# Swapping side chains on a minibinder for an IPExxxVDY family protein

The target was an IPExxxVDY family protein from Bacteroidota, or possibly one domain of it. Its binding site combined a helix with neighboring strand and loop residues.

Target sequence: MVKKIHYIDIDDENEKEYWIAVHTTYEGFQLAYFINHSGLLKLRRSDNDIKNFLNKGVFNIFEFTDKINHKYCHLISNKCVLENFLNSRNNNTLFNVPERNELYLLKEFRQVDFFIKSNDKNLHDIINKELLMLPMVNLSYVIPEKKIINKKLMLY

Starting minibinder, 65 residues: NNSSESSEEKKKRKQKAIKKLHKMEKKKYLKIEKKYEKGEITEEETSKLYDDLGELVYDEYEKIQ

Folding the sequences together gives this model.
Amino acid sequence: MVKKIHYIDIDDENEKEYWIAVHTTYEGFQLAYFINHSGLLKLRRSDNDIKNFLNKGVFNIFEFTDKINHKYCHLISNKCVLENFLNSRNNNTLFNVPERNELYLLKEFRQVDFFIKSNDKNLHDIINKELLMLPMVNLSYVIPEKKIINKKLMLY
Amino acid sequence: NNSSESSEEKKKRKQKAIKKLHKMEKKKYLKIEKKYEKGEITEEETSKLYDDLGELVYDEYEKIQ
Repeated sequence: MVKKIHYIDIDDENEKEYWIAVHTTYEGFQLAYFINHSGLLKLRRSDNDIKNFLNKGVFNIFEFTDKINHKYCHLISNKCVLENFLNSRNNNTLFNVPERNELYLLKEFRQVDFFIKSNDKNLHDIINKELLMLPMVNLSYVIPEKKIINKKLMLY
Repeated sequence: NNSSESSEEKKKRKQKAIKKLHKMEKKKYLKIEKKYEKGEITEEETSKLYDDLGELVYDEYEKIQ
């Protein structure tokens, strides 16, 4: 089923994408669980993570696809932590002393923990409303599509 | 020493500001939703107002940091 997604809608420049930024202490599986409580979608952990080709980070994704109605929703991690063992062996460290390597899928949104992307306005509006009700969501807001400059770095 | 703000005080001030921002967002979101439900704005106009609200919230969050 995943094999046909690229054919229909992702490369269509006329298709609207609706984005939500989420600041939260929830883990991704917890957020997916609460979103799924609406009964309108079933986000599931994807077998494939998203890669950012510039920093080589690997970012978790939960997916829902309704192929009959051509709807999708993705819950996308914006942060990952990568241990860099090569830097730990560098004795000349005067210029490089990061204790951890936190990577971002979209660097311009480094405060954002998760993105929620959908092609369906009804799902988008329902999820937006649900997020405002969740106690461990610190902030959530719609991101205008024009502000997402580097979305082509996100490949599934 | 008497610096203007400790790390813990800064974190608490930011948390309070974020809470206030979230409350403001919720209020504005509900106003937009109510206008759409009353038929005062179209689906396209509603989407634009949510986008404008999102931009406002993003900009205000950046100021808090």

The binder began with its first helix against target Leu132 and Leu139, and its second against target Tyr141 and Lys147. All structures and binding outcomes here were computed, with no experiment behind them. At each step a script swapped binder residues in the working design, the best so far, and only improvements were carried forward.

Step 1. The swaps were p.Ile18Asn + p.Lys26Gln, in the first helix, where Ile18 grazed target Asn138 and Lys26 grazed target Leu132. Given this pair, the model expected improved binding, and both were kept. Asn18 hydrogen-bonded to target Gln111 and rested against Leu139, while Gln26 lay against Leu132 and bonded to its backbone. The pose shifted too: binder Glu33 and Glu55 lost packing, and Asp51 gained a salt bridge to target Lys121. The amides plausibly helped, though neither was tested alone here.

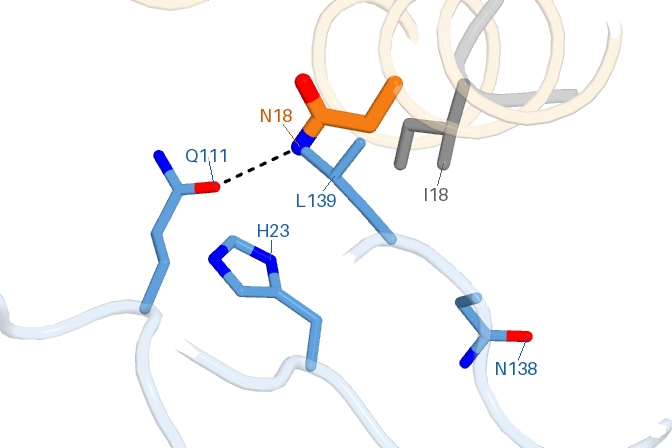
The p.Ile18Asn swap near target His23, Gln111, Asn138 and Leu139, with the old side chain gray, the new one orange and target residues blue. These views use one predicted model apiece and draw its polar contacts as dashes; the description keeps to bonds found in a majority of the models.

Step 2. In p.Lys14Arg, a first-helix lysine that only brushed target Gln111 became arginine. This left the binder's predicted hold about as it was. Arginine made the same faint contact, suggesting a position at the fringe.

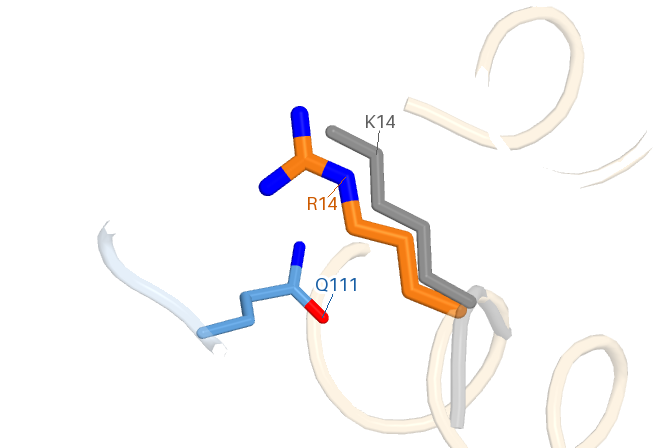
The p.Lys14Arg swap beside target Gln111.

Step 3. Next came p.His22Gln. This first-helix histidine nestled among target Leu132, Val137, Asn138 and Leu139, hydrogen-bonding to the Val137 backbone. Relative to the working design, predicted binding deteriorated sharply. Glutamine found the backbone of target Ser140 but lost Leu132 and Val137. A flexible amide probably filled this largely hydrophobic spot less well than a flat ring.

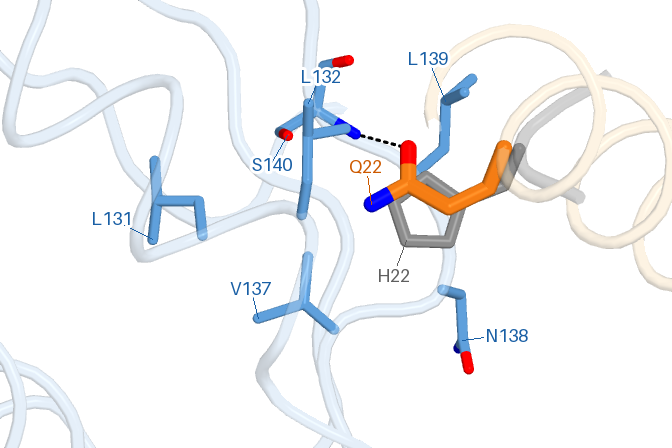
The p.His22Gln swap among target Leu132, Val137, Asn138, Leu139 and Ser140.

Step 4. The pair p.Gln26Lys + p.Tyr58Met replaced the glutamine bonded to target Leu132 and a second-helix tyrosine lying across target Tyr141, Ile143, Pro144 and Lys147. The modelled interaction was badly undermined, and the binder could no longer be placed reliably. Losing the broad aromatic surface was a plausible cause, but the two swaps were not separated.

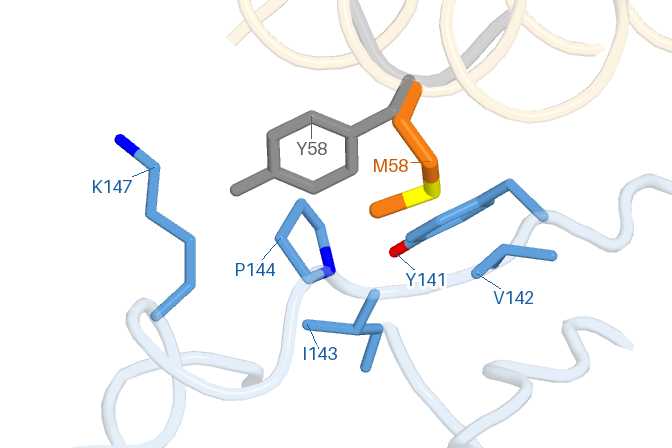
The p.Tyr58Met swap, laid onto the earlier pose, near target Tyr141, Ile143, Pro144 and Lys147.

Step 5. Both swaps in p.Ser47Phe + p.Asp51Ser fell in the second helix. Ser47 skimmed target Lys121 and Asp125, while Asp51 formed a salt bridge with the former and sat near the like charge of the latter. The pair greatly hurt predicted binding, leaving no trustworthy pose. A bulky phenylalanine may have suited this charged patch poorly, but no contacts were available to settle the cause.

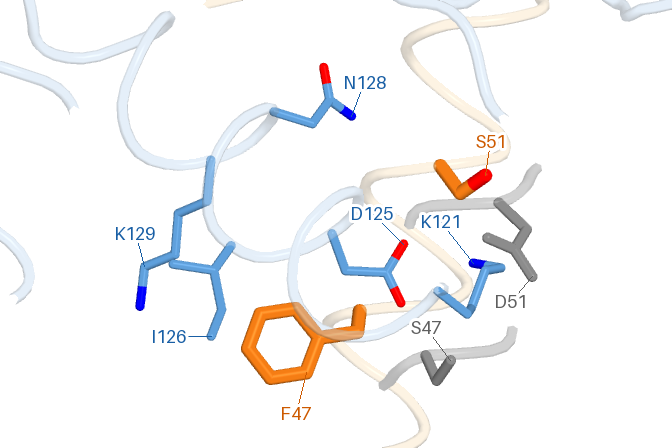
The p.Ser47Phe + p.Asp51Ser swaps near target Lys121, Asp125, Asn128 and Lys129.

Step 6. The swap p.Glu25Lys reversed the charge of a first-helix residue resting against target Leu132. It raised predicted affinity and was kept. Lys25 retained that contact and hydrogen-bonded to both the side chain and backbone of target Ser140. Binder His22 now bonded to that backbone too, and Lys19 reached target Asn138. Lysine likely suited the spot because it pairs a greasy stem with a tip that donates hydrogen bonds, which glutamate normally cannot do.

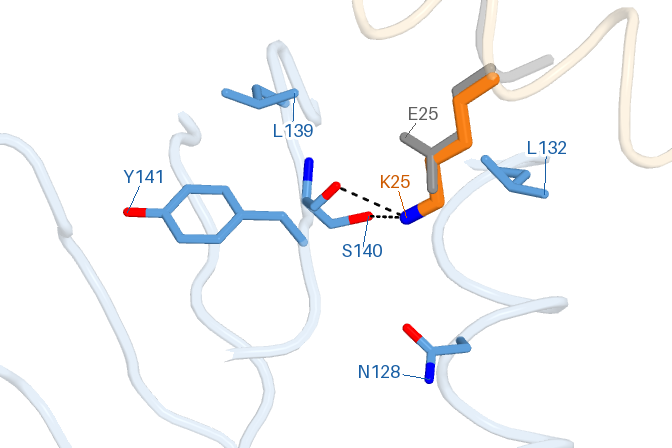
The p.Glu25Lys swap near target Asn128, Leu132, Ser140 and Tyr141.

Step 7. In p.Gly54Asp, a side chain was added to a second-helix position that had no consistent target contact. The model expected improved binding, and Asp54 joined the working design. It hydrogen-bonded to target Asn128 and touched Val142, while binder Lys25 and Tyr29 also gained bonds to Asn128. Aspartate apparently completed a polar network linking both binder helices to the target.

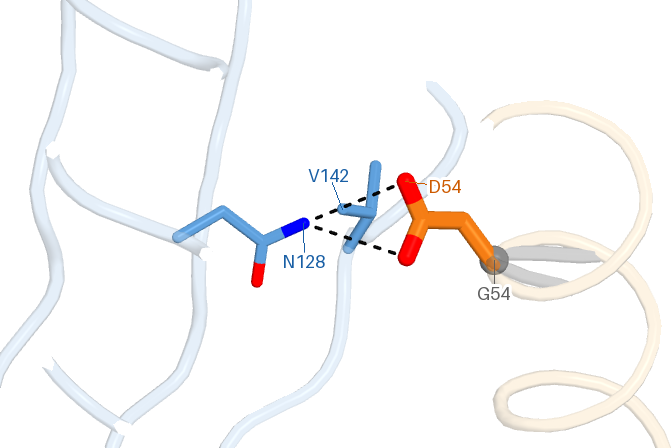
The p.Gly54Asp swap near target Asn128 and Val142.

Step 8. The swaps p.Lys14Gln + p.Tyr29Val altered the lysine brushing target Gln111 and a first-helix tyrosine that bonded to target Asn128 and leaned on Leu132. The predicted hold stayed about the same. Gln14 hydrogen-bonded to Gln111, and Val29 kept only the Leu132 contact. Either the tyrosine's bond mattered little or the new one offset its loss.

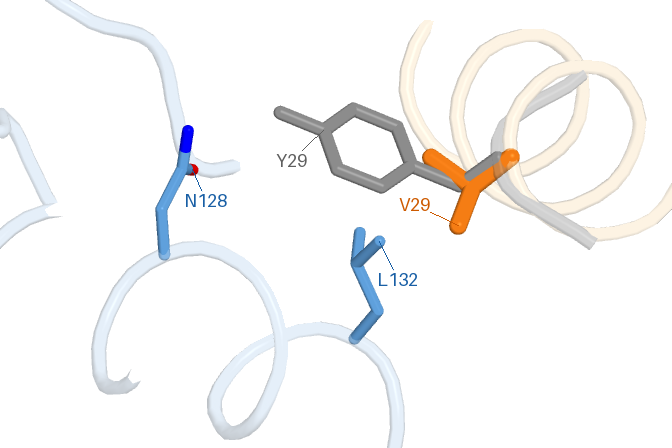
The p.Tyr29Val swap near target Asn128 and Leu132.

Step 9. With p.His22Phe, the ring touching target Val137, Asn138 and Leu139 and bonding to the Ser140 backbone became purely hydrophobic. Predicted binding persisted essentially unchanged. Phenylalanine lost the hydrogen bond but contacted all those residues, plus target Leu132. Set beside the glutamine result, this suggested that a space-filling ring mattered more than polarity.

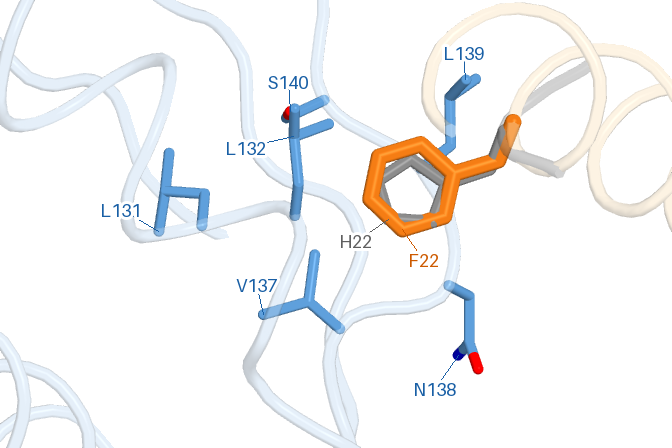
The p.His22Phe swap among target Leu132, Val137, Asn138, Leu139 and Ser140.

Step 10. The pair p.Gln26Arg + p.Tyr61Lys introduced positive charges. Gln26 had bonded to the target Leu132 backbone, while second-helix Tyr61 sat against target His23, Leu139 and Tyr141, hydrogen-bonding to the last. The modelled interaction was severely undermined. Arg26 only grazed target Leu132 and Met133, Lys61 touched just Tyr141, and binder Asn18 and Tyr29 lost their hydrogen bonds. Poorer packing at either swapped position could have been responsible.

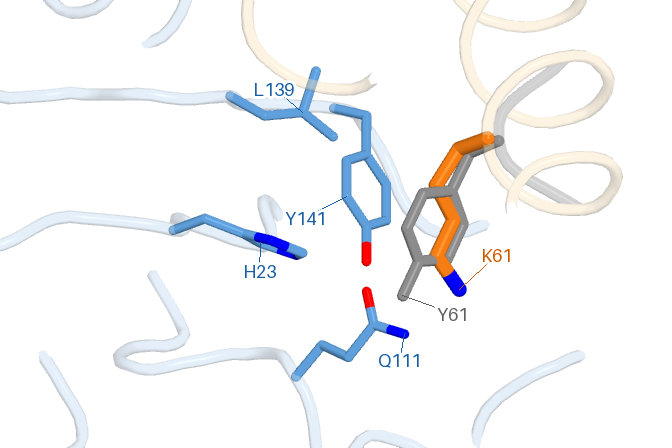
The p.Tyr61Lys swap near target His23, Gln111, Leu139 and Tyr141.

Step 11. The swap p.Tyr50Phe removed the hydroxyl from a second-helix residue in glancing contact with target Lys129. It made no real difference to predicted binding. Phe50 had no lasting target contact, and binder Tyr29 lost its bond to target Asn128, hinting that both contacts were dispensable.

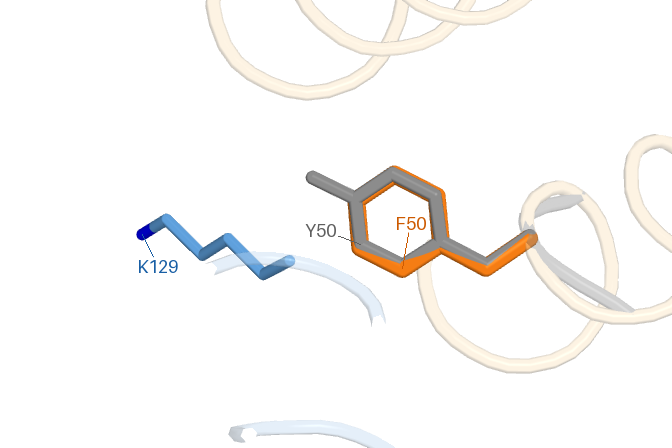
The p.Tyr50Phe swap beside target Lys129.

Step 12. In p.Tyr61Glu, an acid replaced the ring lying against target His23, Leu139 and Tyr141. It lowered predicted affinity steeply. Glutamate still touched Leu139 and bonded to Tyr141, but lost His23, and binder Glu62 lost its salt bridge to target Lys147. Keeping the hydrogen bond was not enough, probably because a charge is costly to bury against hydrophobic residues.

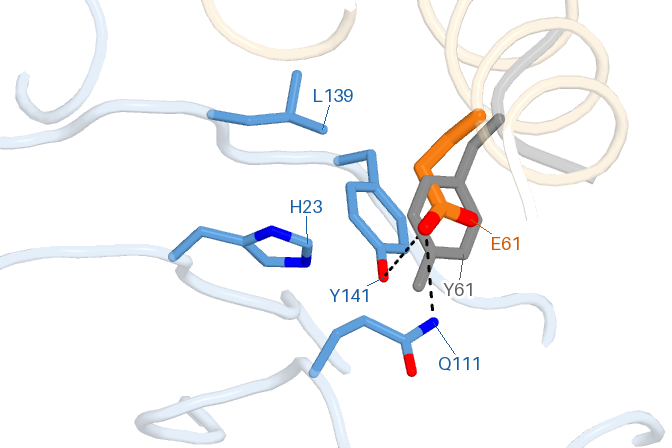
The p.Tyr61Glu swap near target His23, Gln111, Leu139 and Tyr141.

Step 13. The swaps p.Lys14Leu + p.Glu33Phe made two first-helix residues hydrophobic, where they had skimmed target Gln111 and Lys129, respectively. The model expected essentially unaltered binding. Leu14 still only brushed Gln111 and Phe33 found no stable partner, so the added hydrophobic surface seemingly had nothing to cover.

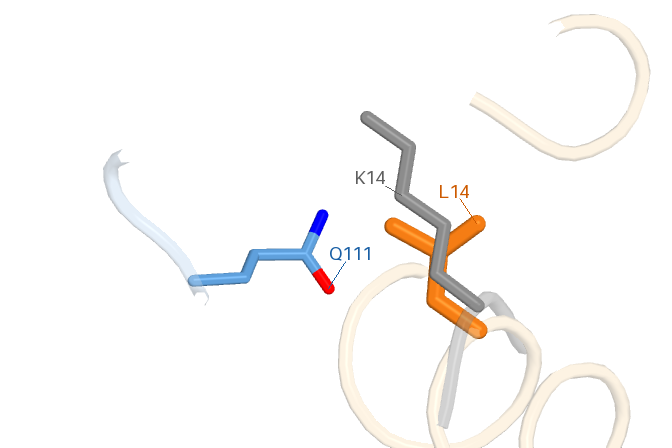
The p.Lys14Leu swap beside target Gln111.

Step 14. The swap p.Lys14Arg came up again, now on the updated working design, where Lys14 still grazed target Gln111. It left the predicted hold much as it was. Arginine again made only marginal contact, consistent with a tolerant edge position.

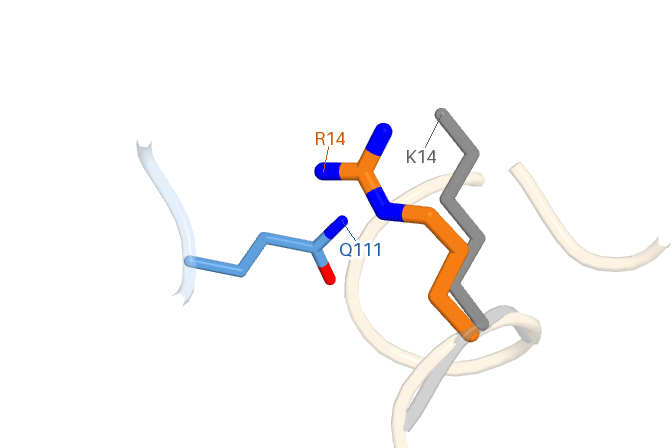
The p.Lys14Arg swap in the updated design, beside target Gln111.

Step 15. With p.Tyr61Ile, a branched hydrocarbon replaced the tyrosine contacting target His23, Leu139 and Tyr141. Relative to the working design, predicted binding held steady. Isoleucine stayed against Leu139 and Tyr141, without the His23 contact or the hydrogen bond. Compared with the charged replacements, this suggested that uncharged, hydrophobic bulk was the main requirement.

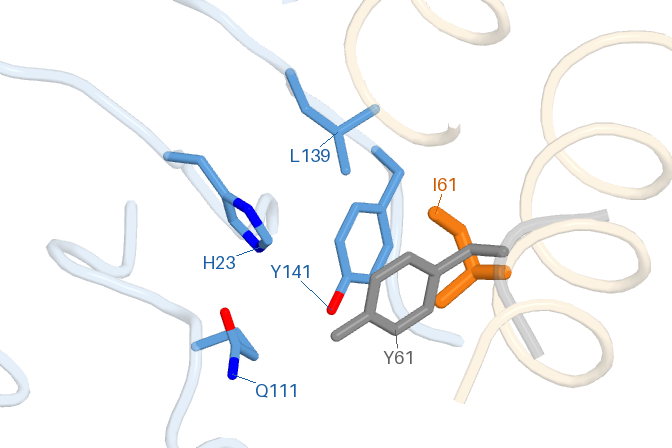
The p.Tyr61Ile swap near target His23, Gln111, Leu139 and Tyr141.

Step 16. The swap p.Gln26Asn shortened the amide that bonded to the target Leu132 backbone. The modelled interaction was largely undisturbed. Asn26 touched Leu132 without that bond, and binder Asn18 lost its bond to target Gln111, so neither seemed essential.

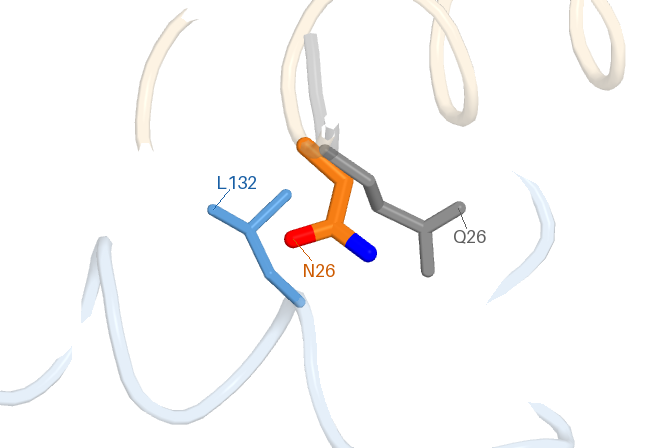
The p.Gln26Asn swap beside target Leu132.

Step 17. In p.Val57Arg, arginine replaced a small second-helix residue tucked against target Tyr141. This hurt predicted binding badly, and the model found no convincing placement for the binder. The long, charged side chain probably could not fit where valine had sat.

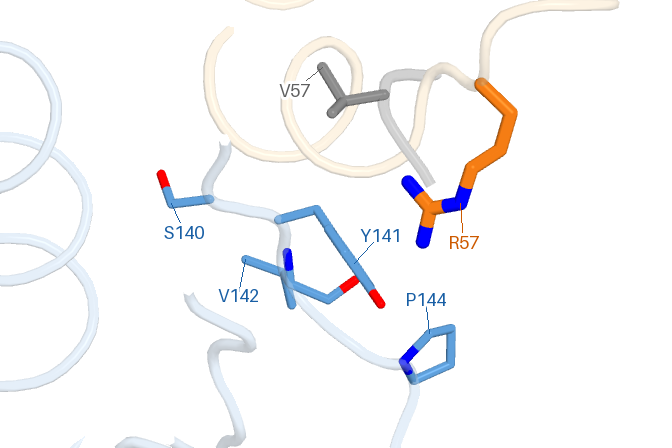
The p.Val57Arg swap, laid onto the earlier pose, near target Ser140, Tyr141, Val142 and Pro144.

Step 18. The pair p.Asp51Arg + p.Glu62Trp replaced second-helix acids that formed salt bridges with target Lys121 and Lys147, respectively. It kept predicted affinity about level. Arg51 made no steady contact, while Trp62 settled against target Phe109. The bridges appeared replaceable, although the new packing, or relief of the repulsion from target Asp125, may have compensated.

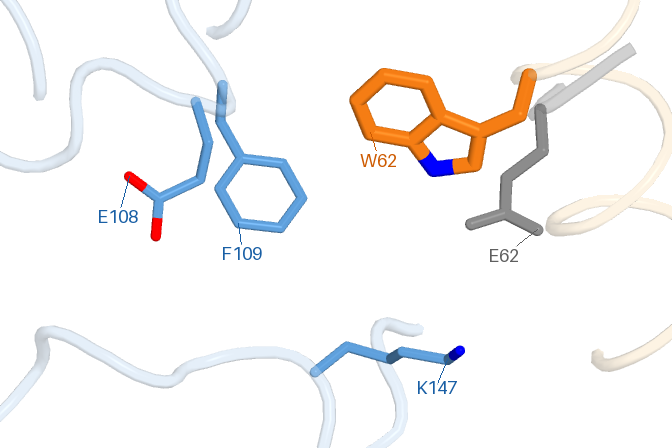
The p.Glu62Trp swap near target Glu108, Phe109 and Lys147.

The best design was the one reached in step 7, carrying p.Ile18Asn + p.Glu25Lys + p.Lys26Gln + p.Gly54Asp. Its interface was modelled with confidence, and its predicted binding was far better than the starting design's.

Final sequence: NNSSESSEEKKKRKQKANKKLHKMKQKKYLKIEKKYEKGEITEEETSKLYDDLDELVYDEYEKIQ

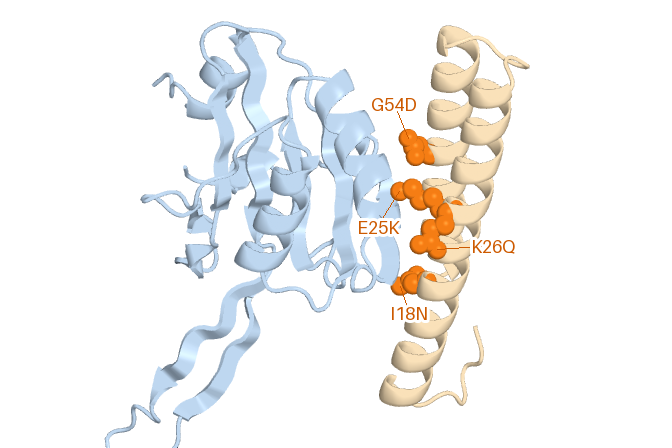
The final complex, with the target pale blue, the binder pale orange and the side chains that differ from the start as orange spheres.

For this target, the predictions favored hydrophobic cover over Leu132, Leu139 and Tyr141. On the binder, that meant a ring at position 22, either histidine or phenylalanine, a compact valine at 57, and tyrosine or isoleucine at 61. Tyr58 also looked worth keeping, although it was never changed alone.

Around that core, the predictions favored binder Lys25 reaching target Ser140 and Asn128, and binder Asp54 meeting Asn128 from the other helix. The amides at 18 and 26 helped as a pair, while the replacements tried at 14, 33 and 50 made little difference. The choices to avoid were glutamine at 22, arginine at 57, a charge at 61, and the combination of Phe47 with Ser51.